Biochemist: The target is a molybdopterin-guanine dinucleotide biosynthesis protein B (MobB) domain-containing protein from Priestia koreensis: MKLNILQVVGYKNTGKTTVVEKIVRYLSLRYQVSSLKHHGHGGAPDLHQTDSSRHFEAGAIASGVEGDGVFYMQTNDIKVEKMLQIYELLGAEVCVIEGYKHVPYPKIVIVRNPQDYELLKKLENIHLVLTWNEEDLFKDKFLHVNDEERLREWIDDFMGGTYEH

Our starting design is a 63-residue minibinder: PSELDRQIDAAYDQAMAIYARIEQLLAETGGKLTPEIERLGDQFWDKVFEIIRLVNQARAEAQ

Computed backbone of the complex, before any changes:
Amino acid sequence: MKLNILQVVGYKNTGKTTVVEKIVRYLSLRYQVSSLKHHGHGGAPDLHQTDSSRHFEAGAIASGVEGDGVFYMQTNDIKVEKMLQIYELLGAEVCVIEGYKHVPYPKIVIVRNPQDYELLKKLENIHLVLTWNEEDLFKDKFLHVNDEERLREWIDDFMGGTYEH
Amino acid sequence: PSELDRQIDAAYDQAMAIYARIEQLLAETGGKLTPEIERLGDQFWDKVFEIIRLVNQARAEAQ
């Protein structure tokens, strides 16, 4: 069993979360999907404050709580590669990653403004560029972020090619 | 900076110059595409693809 990995990257306010939601919703029709997001604002993400948080603050390397069919876990810094191994153990067939510009997995890059093209110089493994530009000149060369049909077709091709590897 | 880094920067500068020229021409035509604008659009896309190839090559050589 091999986990397929797809990143969605872009500068702040390029619609990464919306694109990831579309992809996860579409893939979940046929696959066991996981997701991962880099929180780039500094500071810890907001979490439920529970007794498990007290366990973690007391020194546990990980603290979990299960209830009502949902499991939450808190742990120290974890590398993307290790989290992907955990997702594989959970039975995920694909992981959609929002952000983590510097890890090497296949990427969709979202551009909104001309300055966003600078991001291309900092990446690797770029497979698709999505654009917010409404001008017909760019929509045929780059996929528009709201062209869900062409995005779904691209996703199907990506899963078919990546799945065989 | 490596030679590939210089090539990446040059390709980026060229792409942005083409993009700026396209924007200028579109302003002059009121948004209507002309054969020159379409040719520049193809050149821009080719440069973006060149950046992607060069970046992938530079990362592989850094391994």
């Amino acid at each position: 069993m091999k986990l397929n990995i797809l990143q969605v990257v872009g500068y702040k306010n390029t619609g990464k979360t919306t694109v990831v939601e579309k992809i996860v919703r579409y893939l979940s029709l046929r696959y066991q999907v996981s997701s991962l997001k880099h929180h780039g604002h500094g500071g810890a993400p907001d979490l439920h404050q529970t007794d498990s948080s007290r366990h973690f603050e007391a020194g546990a390397i990980a603290s979990g709580v299960e209830g009502d069919g949902v499991f939450y876990m808190q742990t120290n810094d974890i590398k993307v590669e290790k989290m992907l191994q955990i997702y594989e153990l959970l039975g995920a067939e694909v992981c959609v990653i929002e952000g983590y510009k510097h890890v090497p997995y296949p990427k969709i890059v979202i551009v909104r403004n001309p300055q966003d093209y600078e991001l291309l110089k900092k990446l690797e493994n770029i497979h698709l560029v999505l654009t917010w530009n409404e001008e017909d000149l760019f929509k045929d060369k780059f996929l528009h972020v709201n062209d869900e049909e062409r995005l779904r077709e691209w996703i199907d091709d990506f899963m078919g090619g990546t799945y065989e590897h | 900076p490596s030679e590939l880094d210089r090539q990446i920067d040059a390709a980026y500068d060229q792409a942005m110059a083409i993009y700026a020229r396209i924007e200028q021409l579109l302003a002059e035509t009121g948004g209507k595409l002309t054969p020159e604008i379409e040719r520049l659009g193809d050149q821009f896309w080719d440069k973006v693809f060149e950046i992607i190839r060069l970046v992938n090559q530079a990362r592989a050589e850094a391994q």

Where do they meet?

Structural biologist: Two binder helices lie across the target between Pro114 and Phe142; every residue numbered above 100 is the target's. That surface offers nonpolar patches at Tyr117, Leu120, Phe138 and Phe142, several lysines, and an acidic loop around Glu135. All the structures and outcomes here are model predictions, untested by experiment. Each mutant is compared with the working design, the best one so far.

Biochemist: Would swapping the starting design for a mutant with Tyr19 to Trp and Leu26 to Asp improve our hit?

Structural biologist: No, a large predicted setback, with no reliable binding pose. In the first helix, Tyr19 rests against the target's Pro114 and Phe138 and hydrogen bonds to Asn133, while Leu26 grazes Glu135. Tryptophan lacks the hydroxyl and aspartate could repel Glu135, so either might be responsible.

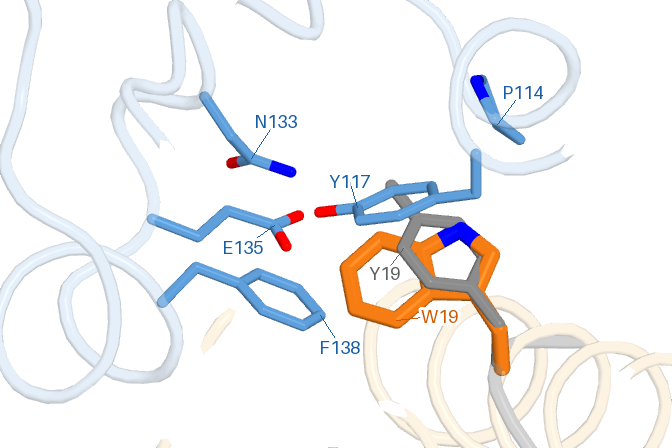
Tyr19 to Trp, overlaid on the earlier pose near Pro114, Asn133 and Phe138, with the old side chain gray, the new one orange and target residues blue. Only one of the repeated predictions is pictured each time, with dashes for its possible hydrogen bonds; the description keeps to bonds found in a majority of the models.

Biochemist: If we introduce Arg59 to Tyr, should we expect the binder to improve?

Structural biologist: No, expect a steep decline. Arg59, near the end of the second helix, lies against the target's Glu124, and the mutant cannot be placed with confidence. A positive charge probably suits that acidic neighbor better than a ring does.

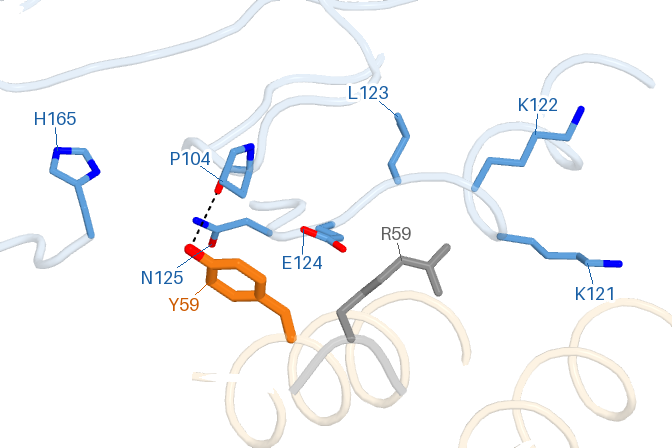
Arg59 to Tyr beside the target's Lys122 and Glu124.

Biochemist: Is a mutant with Leu33 to Tyr and Phe44 to Leu predicted to bind worse?

Structural biologist: Yes, far worse, and no dependable pose emerges. Leu33, in the loop between the helices, only brushes the target's Asp136 and Leu137. Phe44, on the second helix, nestles among Tyr117, Phe138 and Phe142. I suspect the loss of its ring, though the substitutions aren't separated.

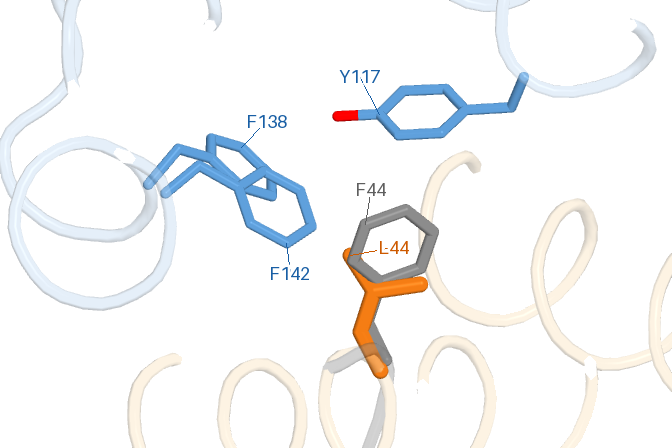
Phe44 to Leu, overlaid on the earlier pose among the target's Tyr117, Phe138 and Phe142.

Biochemist: Would trading the working design for Tyr12 to Trp improve our hit?

Structural biologist: No, the prediction is a major setback. Tyr12, on the first helix, fits against the target's Tyr117, Glu118 and Lys121. With tryptophan the complex becomes uncertain, perhaps because the larger ring system doesn't fit there.

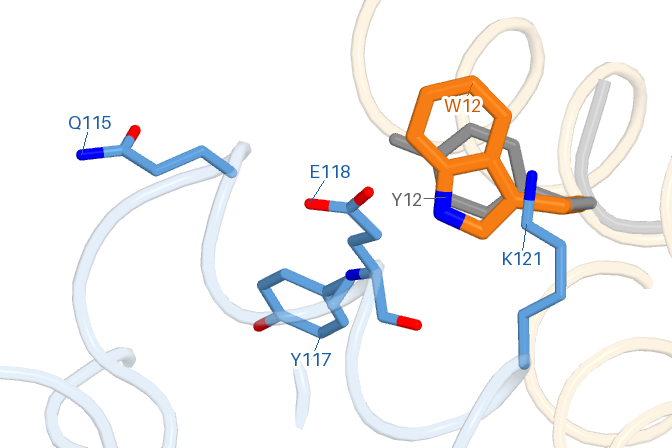
Tyr12 to Trp near the target's Tyr117, Glu118 and Lys121.

Biochemist: With Arg59 to Trp, should we expect improvement?

Structural biologist: No, expect a sharp decline. As with tyrosine, no trustworthy pose replaces the one with arginine against the target's Glu124. Both rings give up charge and flexibility, and either property could matter.

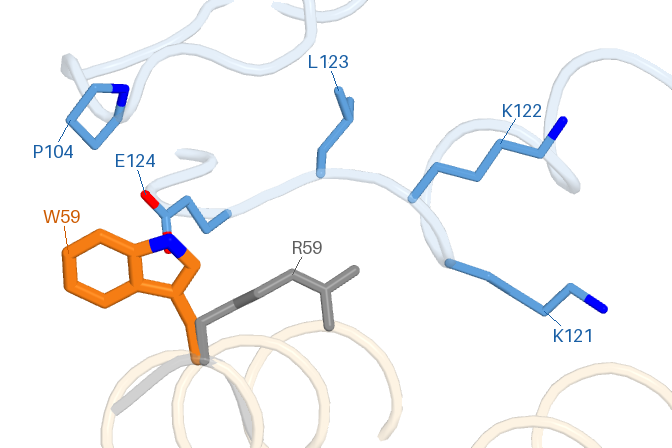
Arg59 to Trp, overlaid on the earlier pose near the target's Lys122 and Glu124.

Biochemist: Is Leu33 to Arg going to bind worse?

Structural biologist: No, it's predicted to bind better, and becomes the working design. Where leucine hardly reached the target, arginine hydrogen bonds to the Glu134 backbone and leans on Phe138. A long, positive side chain plausibly suits this acidic loop. The binder's Tyr19 also gains a hydrogen bond to Asp136 and Leu26 settles against Glu135, although Ile22 loses Leu137 and Val48 loses Tyr117.

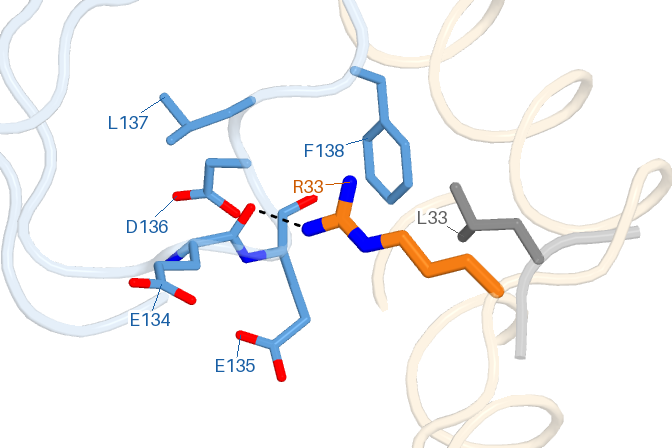
Leu33 to Arg along the target's loop from Glu134 to Phe138.

Biochemist: Would switching to Leu26 to Val improve our hit?

Structural biologist: No, a predicted setback. Leucine now touches the target's Glu135, whereas valine makes no lasting contact, probably because it is too short. The binder's Trp45 also slips off Lys139.

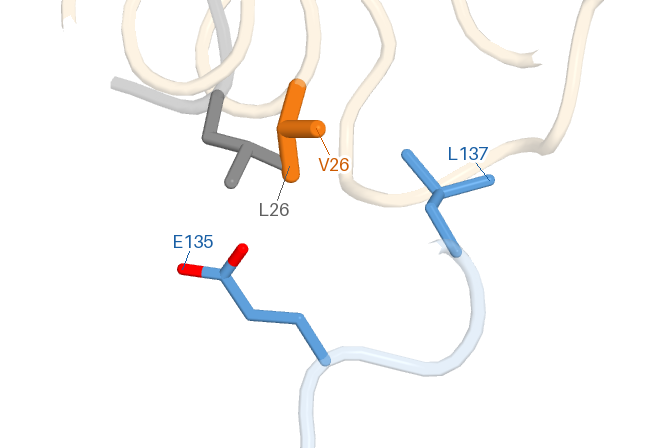
Leu26 to Val near the target's Glu135 and Leu137.

Biochemist: If we combine Tyr12 to Trp with Asn56 to Tyr, should we expect improvement?

Structural biologist: No, expect a large decline, without a credible pose. Tyr12 sat against the target's Tyr117, Glu118 and Lys121, and Asn56, on the second helix, hydrogen bonded to the Asn125 backbone. Trp12 already fared badly alone, so this says little about Tyr56.

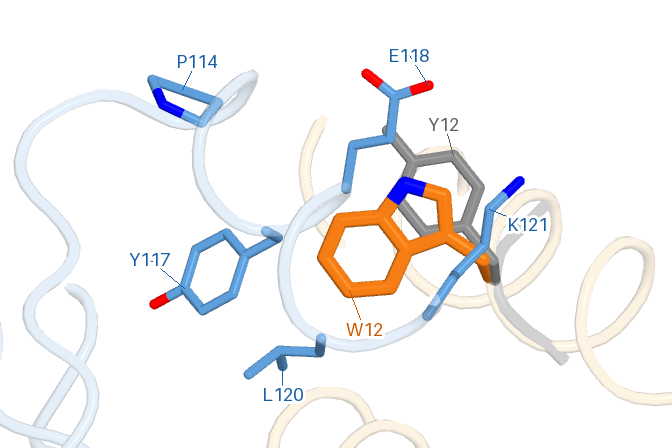
Tyr12 to Trp, overlaid on the earlier pose near the target's Tyr117, Glu118 and Lys121.

Biochemist: Is Tyr19 to Phe with Arg33 to Gly expected to bind worse?

Structural biologist: Yes, much worse, and its placement is unresolved. Phenylalanine cannot make Tyr19's hydrogen bonds to the target's Asn133 and Asp136, and glycine has no side chain to reach Glu134 or Phe138. Both loosen the hold on the same loop, so I can't divide the blame.

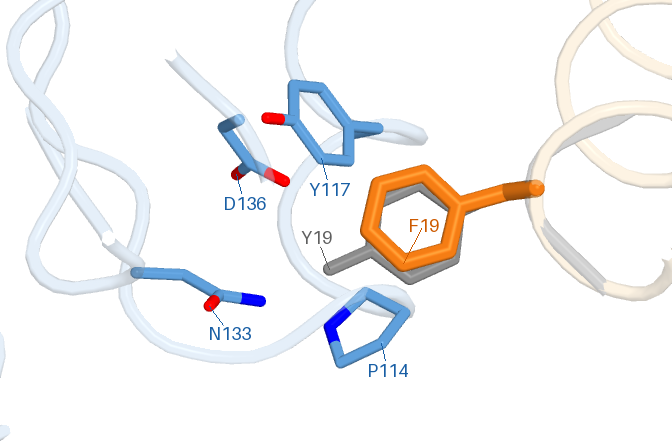
Tyr19 to Phe, overlaid on the earlier pose near the target's Pro114, Asn133 and Asp136.

Biochemist: Would a mutant with Glu38 to Asp and Phe44 to Leu improve our hit?

Structural biologist: No, a severe predicted setback, with no convincing complex. Glu38, on the second helix, has no stable target contact, while Phe44 rests on the target's Tyr117. That points toward Leu44, although aspartate could also weaken the helix.

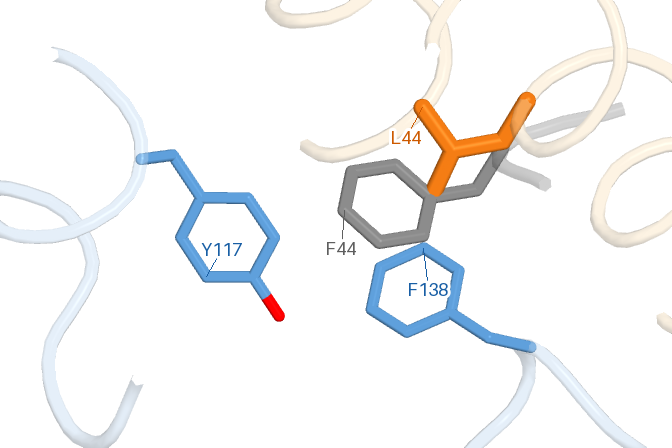
Phe44 to Leu beside the target's Tyr117 and Phe138.

Biochemist: If we introduce Val55 to Leu, should we expect improvement?

Structural biologist: No, expect a big decline. Valine, on the second helix, sits against the target's Lys121, and with leucine the pose is no longer reliable. Both are hydrophobic, so I infer there is little room for a longer side chain.

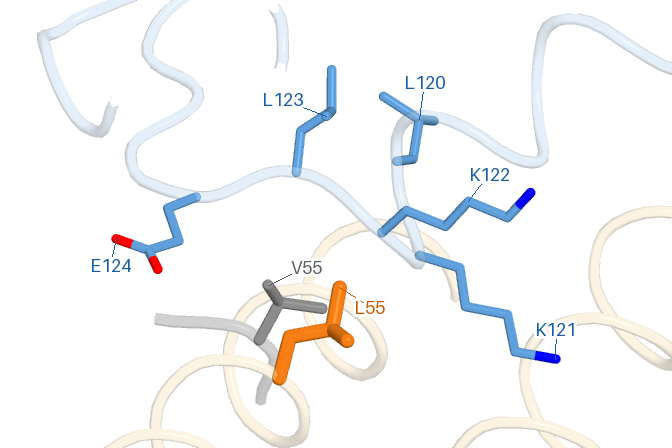
Val55 to Leu beside the target's Leu120, Lys121 and Glu124.

Biochemist: Is Trp45 to Ser going to bind worse?

Structural biologist: No, it's predicted to bind far better, and we carry it forward alongside Arg33. Tryptophan, on the second helix, touched the target's Phe138, Lys139, Lys141 and Phe142; serine keeps only Lys141 and Phe142. The contacts alone don't explain the gain. Possibly the bulky ring kept the helix from seating comfortably against that loop.

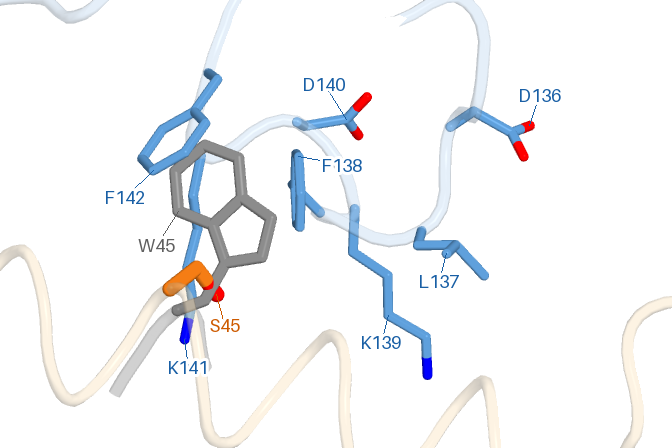
Trp45 to Ser facing the target's Phe138, Lys139, Lys141 and Phe142.

Biochemist: Would adopting Ile22 to Arg with Arg59 to Tyr improve our hit?

Structural biologist: No, a large predicted setback. Ile22, on the first helix, scarcely met the target's Leu137, whereas arginine forms a salt bridge and backbone hydrogen bond with Glu135 and contacts Phe138. Tyr59 touches Pro104 and Glu124 but loses arginine's hydrogen bond to the Lys122 backbone. Given its poor showing alone, Tyr59 is the likelier cause, leaving Arg22's worth unknown.

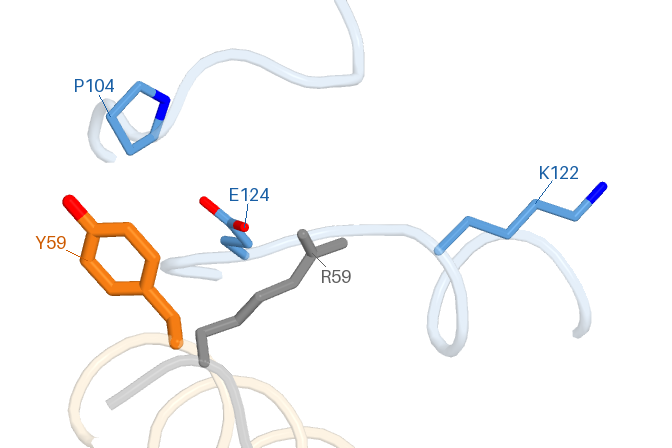
Arg59 to Tyr among the target's Pro104, Lys122 and Glu124.

Biochemist: With Met16 to Leu and Phe44 to Ala, should we expect improvement?

Structural biologist: No, expect a heavy decline, with no well-defined pose. Met16, on the first helix, and Phe44 both press on the target's Tyr117, and Phe44 also meets Phe138 and Phe142. Alanine probably leaves a hollow there, but Leu16's share is unknown.

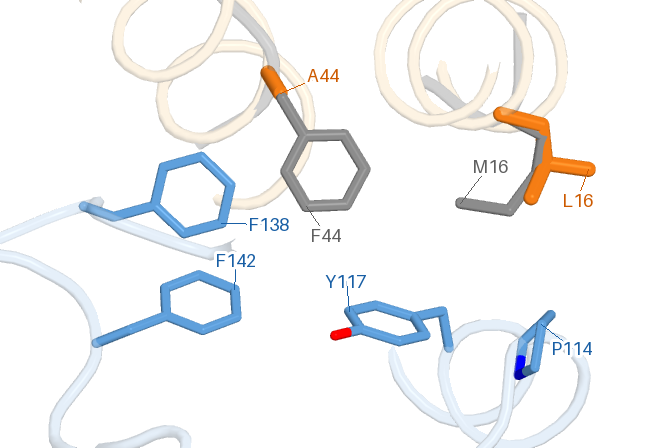
Phe44 to Ala and Met16 to Leu near the target's Pro114, Tyr117, Phe138 and Phe142.

Biochemist: Is Phe44 to Glu on its own predicted to bind worse?

Structural biologist: Yes, far worse. Glutamate still touches the target's Tyr117 and Phe138, and even hydrogen bonds to Tyr117, but Phe142 is lost and the binder's Met16 leaves Tyr117. A new salt bridge from Arg33 to Glu134 doesn't compensate. Burying a charge among rings is probably costly, and every replacement tried here removes phenylalanine's broad nonpolar face.

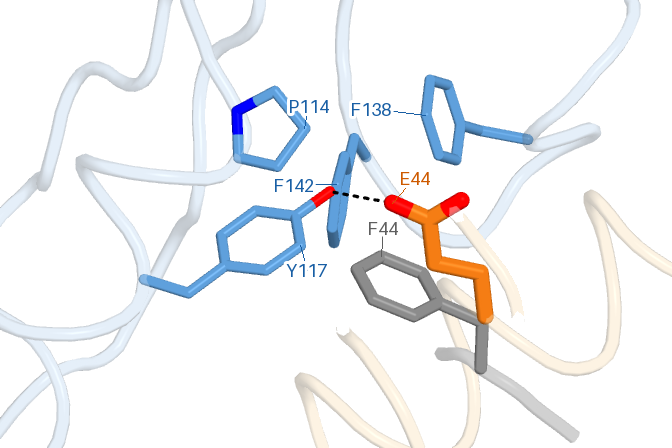
Phe44 to Glu among the target's Tyr117, Phe138 and Phe142.

Biochemist: Would taking Arg33 to Tyr with Val55 to Ser improve our hit?

Structural biologist: No, a predicted setback. Arg33 lies against the target's Leu137 in the working design; tyrosine keeps that, touches Asp136, and hydrogen bonds to Glu135 and the backbone of Asp136 and Leu137. Ser55 trades valine's packing on Lys121 for a hydrogen bond to the Leu120 backbone. Losing the charge or the nonpolar contact may outweigh those bonds, but I can't say which.

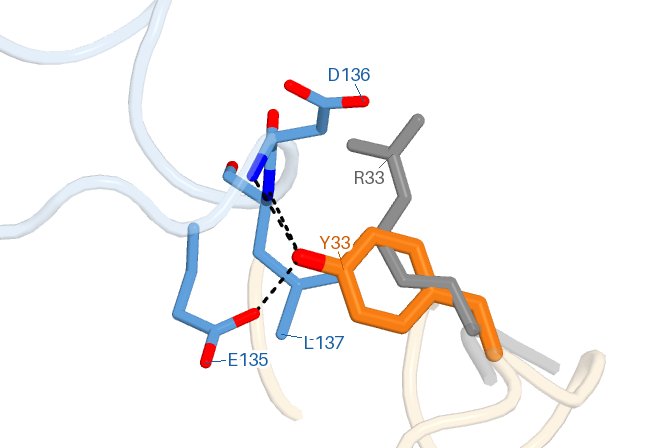
Arg33 to Tyr beside the target's Glu135, Asp136 and Leu137.

Biochemist: If we introduce Glu23 to Met and Asn56 to Asp, should we expect improvement?

Structural biologist: Yes, improvement is expected, and both join the working design. Glu23, on the first helix, only skimmed the target's Pro114; methionine lies against Glu135 and may relieve repulsion from the acidic loop. Asp56 keeps asparagine's hydrogen bond to the Asn125 backbone. Elsewhere, the binder's Tyr19 gains contact with Phe138, Ser45 hydrogen bonds to the Lys139 backbone, and Asp46 forms a salt bridge with Lys139. Neither substitution can be credited alone.

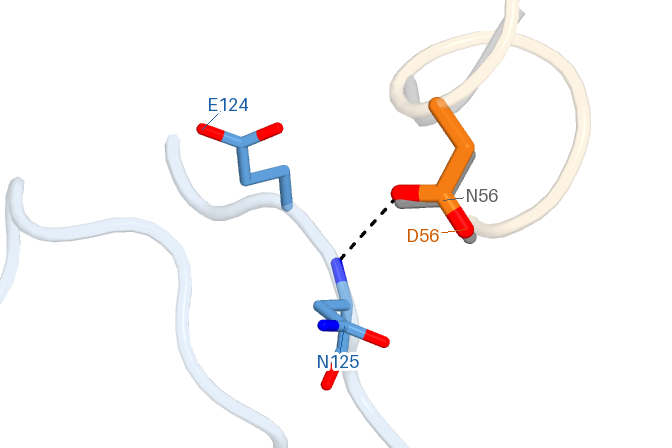
Asn56 to Asp beside the target's Glu124 and Asn125.

Biochemist: Which design comes out best overall?

Structural biologist: The one carrying Glu23 to Met, Leu33 to Arg, Trp45 to Ser and Asn56 to Asp. It is predicted to bind far better than the start, with a confidently modelled interface: PSELDRQIDAAYDQAMAIYARIMQLLAETGGKRTPEIERLGDQFSDKVFEIIRLVDQARAEAQ

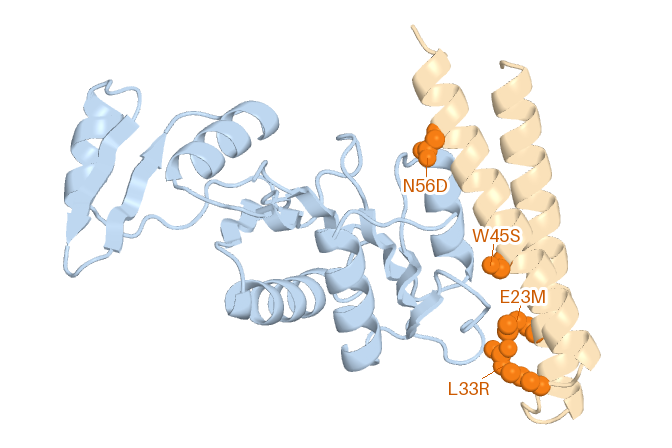
The final complex, with the target pale blue, the binder pale orange and side chains that differ from the start as orange spheres.

Biochemist: So what does this target want from a binder?

Structural biologist: The predictions favor a closely fitted nonpolar center, with the binder's Phe44 among the target's Tyr117, Phe138 and Phe142, and Tyr12, Met16 and Tyr19 also surrounding Tyr117. Compact Val55 suits Lys121, which also pairs with the binder's Asp9.

At the acidic loop, they favor Arg33, the Tyr19 hydroxyl toward Asp136, and side chains long enough to reach Glu135, such as Leu26 and perhaps Met23. Position 45 does better with small, polar serine near Lys139. At the other end, Arg59 pairs with Glu124, while Asp or Asn at 56 hydrogen bonds to the Asn125 backbone.

They argue against extra bulk at 12, 45 and 55, aromatic rings at 59, shortening Leu26, and replacing Phe44 with something smaller or charged. Added hydrogen bonds don't guarantee a better prediction, especially when they cost nonpolar packing.